# Mutations at the interface of a minibinder and a Streptomyces integron gene cassette protein

The target, an integron gene cassette protein from Streptomyces: MATYLALFDDSSTPCRIEPSALTPVLQDIWADTVIDPTIRSEARGFTWSFQTSCGSAETYLHTDGTCLYIDAALTDAAQIACIFRDCVPGSIEVIFCDQGYNFDLVITPDTTPAELIGKADALP

The starting minibinder, 82 residues long: SKEYIKLVKKLMKVHNGDEKPIQKVLDEIRDYVNENVDSLSDEDKKEFIQMLKDVLKVMDPKKYPQNRIMIGALIPHIYLAL

Predicted structure:
Amino acid sequence: MATYLALFDDSSTPCRIEPSALTPVLQDIWADTVIDPTIRSEARGFTWSFQTSCGSAETYLHTDGTCLYIDAALTDAAQIACIFRDCVPGSIEVIFCDQGYNFDLVITPDTTPAELIGKADALP
Amino acid sequence: SKEYIKLVKKLMKVHNGDEKPIQKVLDEIRDYVNENVDSLSDEDKKEFIQMLKDVLKVMDPKKYPQNRIMIGALIPHIYLAL
Repeated sequence: MATYLALFDDSSTPCRIEPSALTPVLQDIWADTVIDPTIRSEARGFTWSFQTSCGSAETYLHTDGTCLYIDAALTDAAQIACIFRDCVPGSIEVIFCDQGYNFDLVITPDTTPAELIGKADALP
Repeated sequence: SKEYIKLVKKLMKVHNGDEKPIQKVLDEIRDYVNENVDSLSDEDKKEFIQMLKDVLKVMDPKKYPQNRIMIGALIPHIYLAL
């Protein structure tokens, strides 16, 4: 199980993602999504947990609303990152990276989870 | 040792200069985080984060956007260890 990040820089265009933008999309895909709205840390400002075909997944939103942390297999993390991208205005660049920052990839509004997985797997 | 202080001060010195020196220091900071962040106290992690945020406050947002994004990503990487 690895940690991935989906994030954007809000310095040029102010933007903050609220948990309400993500919750219904996640629940539509993973009906048994468990919500923890408690601020557990700055990184864990709001947490969703659910089961996928790849196993357990957990994702949590930074309190400033600009970074989604994703504890999941790459397949699920790519899907969750694309969901996050869809909540962010198209004019704002969203980046997908792994813990350790061994890679980063731009997620465009047209990027599919399969394309993101393919690009992440192709990197050294 | 608080080697992250030395690294972030180095970044502060080069942040508005040429891209390659900035990238080199950022790679050093990334390697430091990957190797050491779990051994830092919570107080030191918070200081490290604030020092990186201070760089972002003075960094030209139009110059080398990828370097700015990397700093912005390293901060969450430290928060993960809190």

The site combines strands carrying the target's Leu5, Leu7, Tyr60, Cys67, Tyr69 and Ile95 with loops carrying Asp9, Glu42, His62, Asp64 and Gln99 to Tyr101. The binder lays helix 4 across this surface, while Arg30 and Asn34 of helix 2 meet the target's Gly100 loop.

All structures and binding effects here are computed, not measured. Each design is compared with its parent, the best design up to that point.

## R68Y and H77Y

This design ranks far lower than the parent. Binder Arg68 had formed a salt bridge with target Asp9, and binder His77 had hydrogen-bonded to the target backbone at Asp98 and Gly100. The mutant cannot be placed reliably, so neither tyrosine can be singled out.

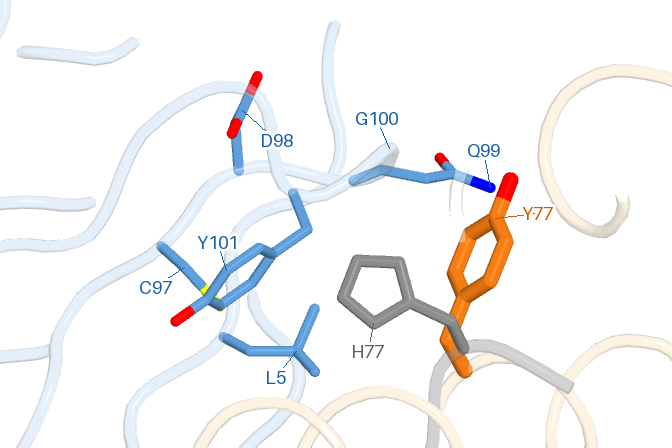
H77Y laid onto the parent's pose near target Leu5 and Cys97 to Tyr101, with the old side chain gray, the new one orange and target residues blue. The close-ups each come from a single predicted structure, whose polar contacts are dashed; some don't hold up in repeat predictions, and the text doesn't count them.

## H77Y and Y79Q

The calculation strongly disfavors this pair. Binder Tyr79 had rested against target Glu42 and His62, but the mutant's binding mode is uncertain. Both designs so far share H77Y, which suggests, without proving, that tyrosine is too bulky there.

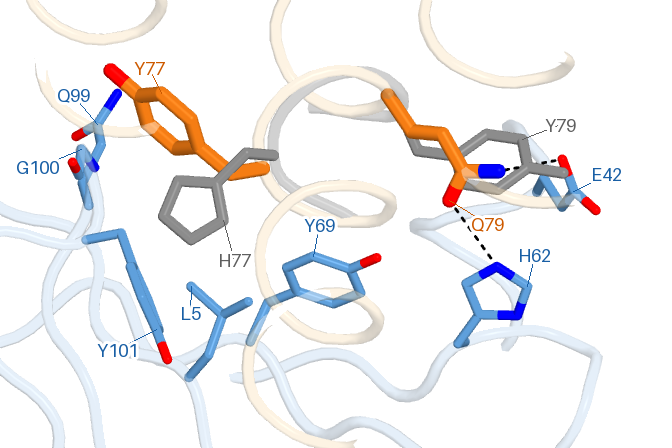
H77Y and Y79Q with target Glu42, His62, Gln99 and Tyr101.

## N16D and L80N

With these mutations the design is predicted to bind better, and it becomes the parent. Binder position 16 makes no lasting contact in either form. Binder Asn80 retains leucine's packing against target Tyr60 and Tyr69 and adds hydrogen bonds to target Tyr60 and Gln99. An amide plausibly suits these polar partners, although its effect is not isolated.

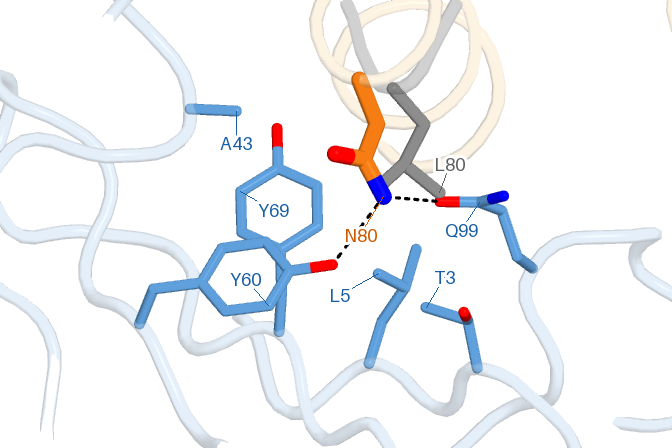
L80N among target Ala43, Tyr60, Tyr69 and Gln99.

## P76K

P76K scores above the parent and is carried forward. Like proline, the binder's lysine touches target Cys67 and Tyr69 and bonds to the latter through its backbone. It also reaches target His62 and forms a salt bridge with target Asp64. The gain may reflect these additions, the removal of proline from a helix, or both.

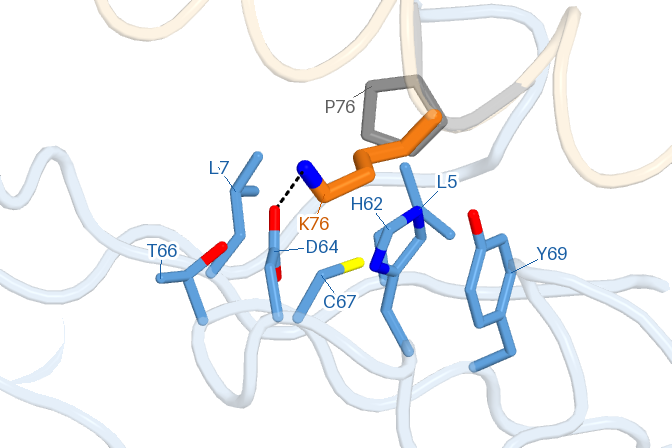
P76K beside target His62, Asp64, Cys67 and Tyr69.

## R68T

The design ranks about level with the parent, which is retained. Binder Thr68 touches target Asp9 but lacks arginine's salt bridge to it and its hydrogen bond to target Ser11. Those polar links apparently contribute little overall.

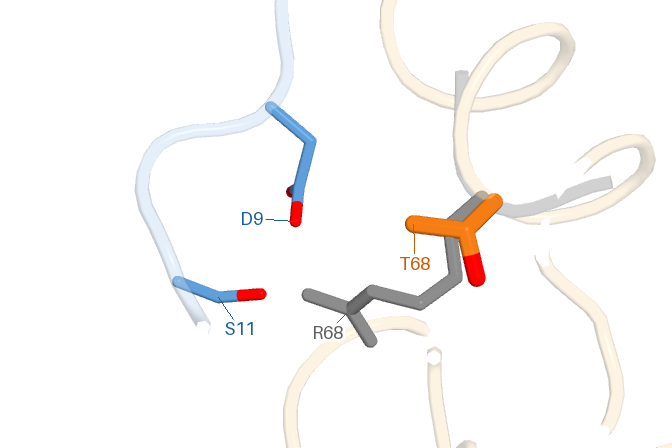
R68T next to target Asp9 and Ser11.

## I69N and Y79I

This combination is far inferior by the score. At binder position 69, asparagine gives up target Leu7 and hydrogen-bonds to target Glu93, while binder Ile79 keeps tyrosine's neighbors. Hydrogen bonds from binder Arg30, Gln66 and Asn80 are also lost. A polar group on a hydrophobic patch is one likely cost, and loss of the aromatic ring may be another.

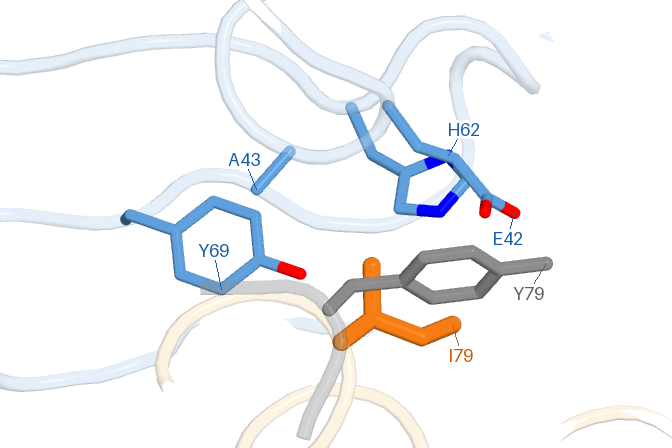
Y79I with target Glu42, Ala43 and His62.

## K76T and Y79S

Predicted binding is much worse. Binder Thr76 touches target Leu5 and His62 but loses target Asp64, Cys67 and Tyr69, and binder Ser79 finds no stable partner. Binder Asn80 leaves target Ala43 and Tyr60 as binder Lys53 pairs with target Glu42, suggesting that the whole binder shifts.

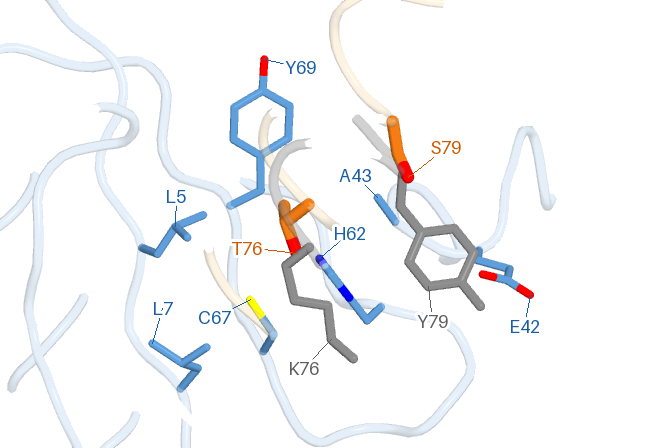
K76T and Y79S near target Leu5, Glu42, His62 and Tyr69.

## H77K and L82H

The pair scores far below the parent. Binder Lys77 still touches target Gln99 but lacks histidine's hydrogen bond to its backbone, and binder Arg30 and Asn80 each lose a hydrogen bond. Since binder Leu82 only grazed target Glu42, position 77 is the likelier cause.

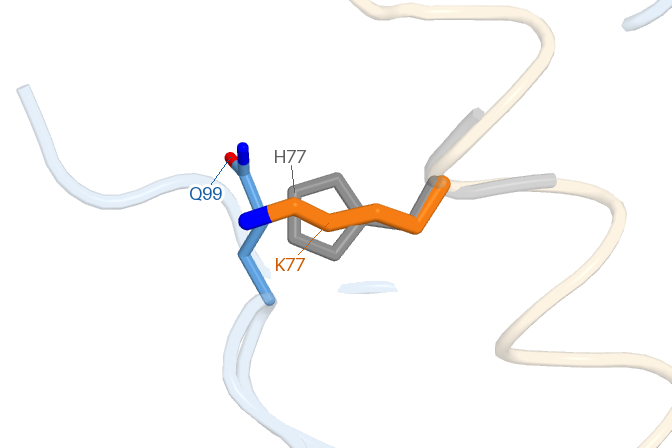
H77K beside target Gln99.

## R30A and M70E

These mutations are heavily disfavored by the calculation. In the parent, binder Arg30 and Met70 both lie against target Tyr101, and the arginine also bonds to its backbone. No dependable structure emerges for the mutant complex, but removing one long side chain and charging the other could leave that ring poorly covered.

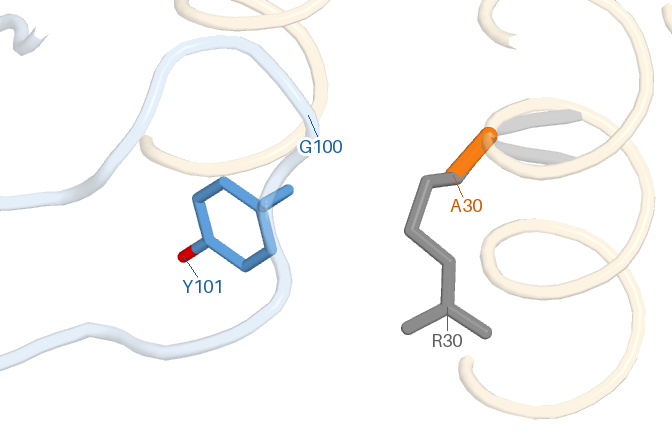
R30A laid onto the parent's pose, with target Gly100 and Tyr101.

## Q66Y and A73Y

The design with both tyrosines ranks lower. Binder Tyr66 preserves glutamine's hydrogen bond to target Asp104. Binder Tyr73 reaches target Cys97 and Gln99, but both it and binder Ile69 are now out of contact with target Leu7. The added bulk may hold the helix away from the strand.

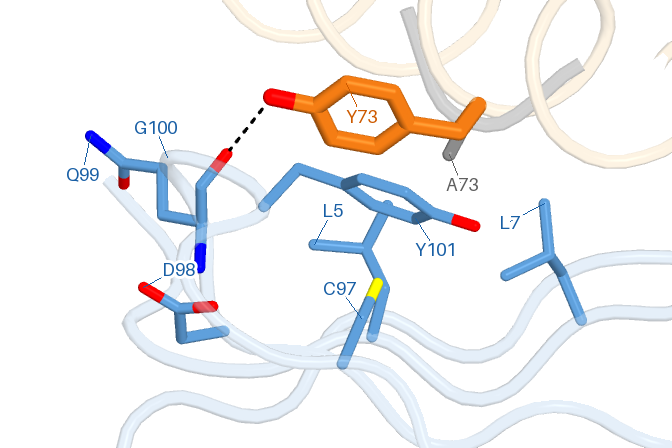
A73Y among target Leu7, Cys97, Gln99 and Tyr101.

## K76S

On its own, K76S is predicted to bind far worse. The binder's serine hydrogen-bonds to target His62 and Tyr69, and the salt bridge to target Asp64 disappears. As in the threonine design, binder Lys53 pairs with target Glu42 and binder Asn80 leaves target Ala43. A short hydroxyl side chain may draw the binder into a poorer position.

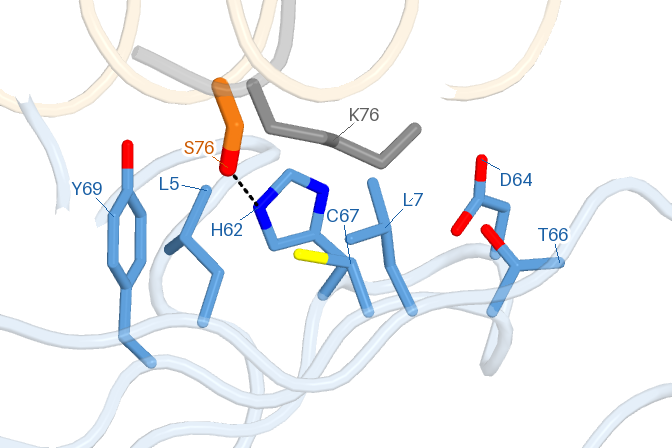
K76S with target His62, Asp64 and Tyr69.

## E19K and Q66R

The calculation favors this design, and both mutations pass into the new parent. Binder position 19 has no persistent target contact before or after. Binder Arg66 replaces glutamine's hydrogen bond to target Asp104 with a salt bridge and also lies against target Ile95. Its charge and length offer the most direct explanation, though E19K may contribute.

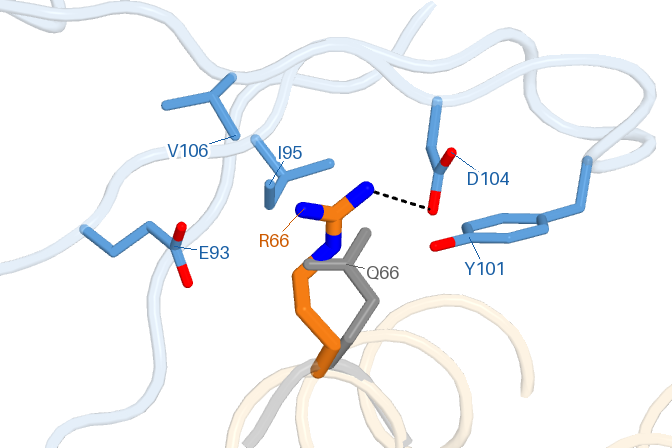
Q66R near target Ile95, Tyr101 and Asp104.

## R30Y and K76T

Together these rank far below the parent. Binder Tyr30 still covers target Gly100 and Tyr101 but lacks arginine's hydrogen bond to the backbone. Binder Thr76 bonds to target His62 and loses target Asp64 and Tyr69. The link between binder Lys53 and target Glu42 returns, again hinting at a shifted binder.

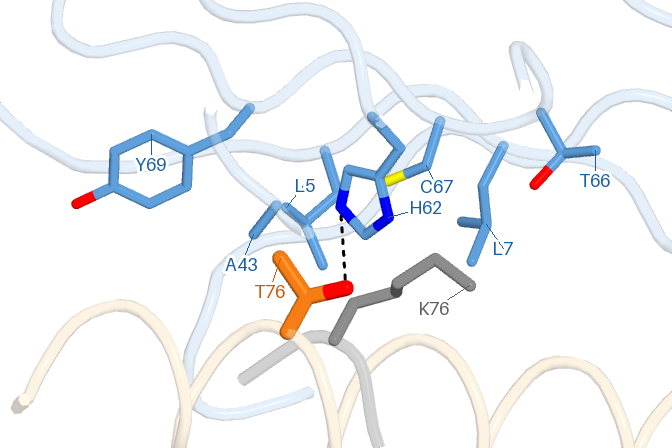
K76T beside target Leu5, His62 and Tyr69.

## R66Q and N80E

By the score, this design is greatly inferior, and its position on the target is unresolved. R66Q removes the binder charge that paired with target Asp104, but earlier parents managed with glutamine. Suspicion therefore falls more on N80E, which puts a longer, charged side chain where an amide had bonded to target Tyr60 and Gln99.

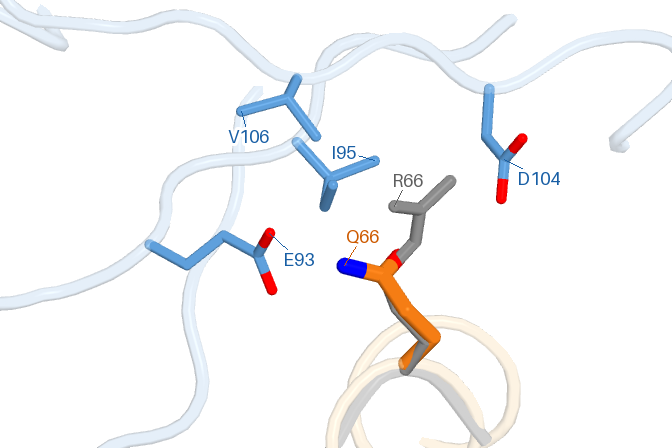
R66Q laid onto the parent's pose, with target Ile95 and Asp104.

## K76E and N80M

The mutant is predicted to bind much worse. Binder Glu76 keeps lysine's packing partners but brings a negative charge close to target Asp64. Binder Met80 packs much as the original leucine did, without hydrogen bonds to target Tyr60 and Gln99. Repulsion and lost polar pairing probably both matter.

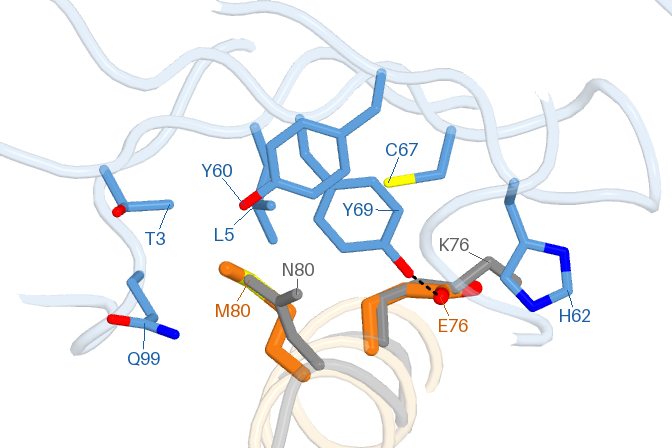
K76E and N80M among target Tyr60, His62, Tyr69 and Gln99.

## K76A and L82Q

This design scores about the same as the parent and is not adopted. Binder position 82 stays out of steady contact. Binder Ala76 keeps only its packing and backbone hydrogen bond with target Tyr69. The salt bridge to target Asp64 thus seems dispensable: lysine may have helped largely by replacing proline, and serine's penalty may come from its hydroxyl or its weaker preference for helices.

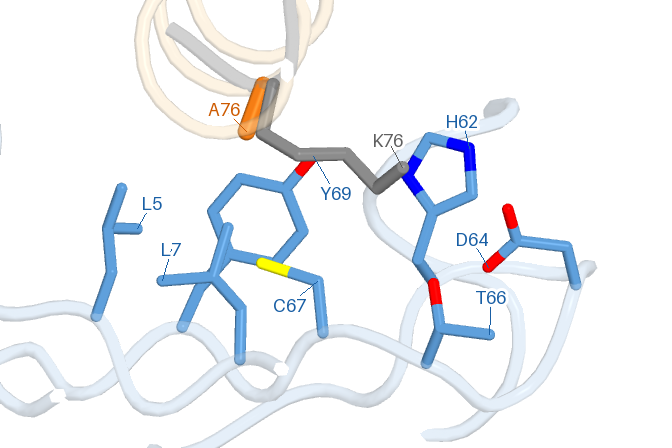
K76A with target His62, Asp64 and Tyr69.

## R66N and A73L

The pair is sharply disfavored by the calculation. Binder Asn66 loses target Ile95 and Asp104 and merely brushes target Tyr101. Binder Leu73 adds target Cys97 to alanine's contacts, but binder Ile69 leaves target Leu7 and binder Arg30 loses its hydrogen bond. Short reach at 66 and crowding at 73 are both plausible causes.

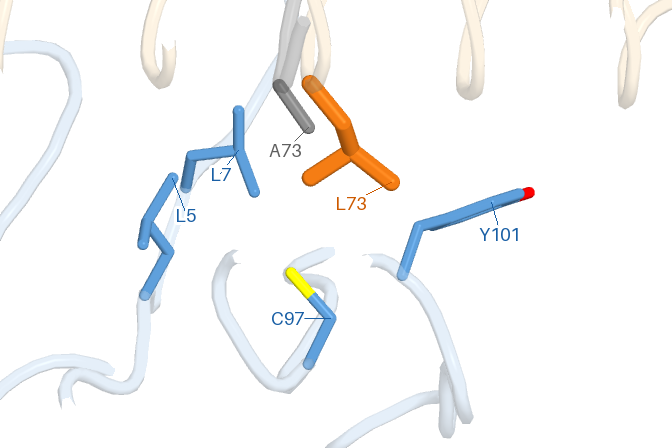
A73L near target Leu7, Cys97 and Tyr101.

## The final design: N16D, E19K, Q66R, P76K and L80N

The best design ranks far higher than the start, and its interface is predicted with confidence.

Its sequence: SKEYIKLVKKLMKVHDGDKKPIQKVLDEIRDYVNENVDSLSDEDKKEFIQMLKDVLKVMDPKKYPRNRIMIGALIKHIYNAL

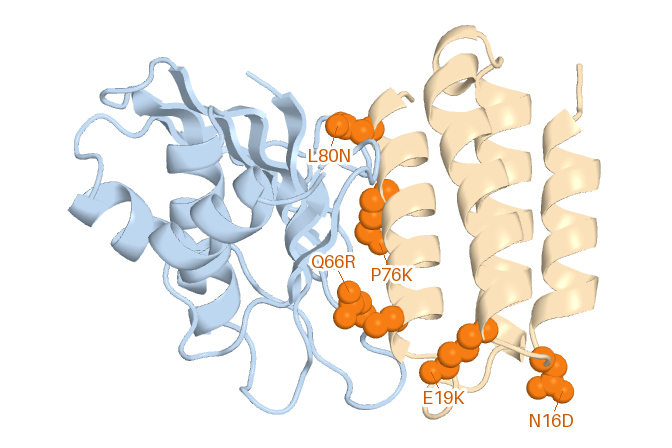
The final complex, with the target pale blue, the binder pale orange and side chains that differ from the start as orange spheres.

## What the target wants from a binder

The predictions favor a compact hydrophobic center, with binder Ile69, Met70 and Ala73 covering target Leu7, Ile95 and Tyr101. Around it they favor well-matched polar groups: binder Arg66 at target Asp104, binder Asn80 at target Tyr60 and Gln99, and binder Arg30, Asn34 and His77 along the target backbone from Gln99 to Tyr101. Binder Tyr79 adds a ring against target Glu42 and His62.

Not every salt bridge appears necessary. Binder position 68 accepts threonine, and position 76 accepts either lysine or alanine, both good helix formers.

The clearest thing to avoid is serine at binder position 76. On the weaker evidence of paired mutations, the predictions also disfavor threonine or glutamate there, bulk at 73, polar side chains at 69 and 70, and replacement of binder Arg30, His77, Tyr79 or Asn80. They tend to favor a new contact when it leaves the surrounding packing and hydrogen bonds largely in place.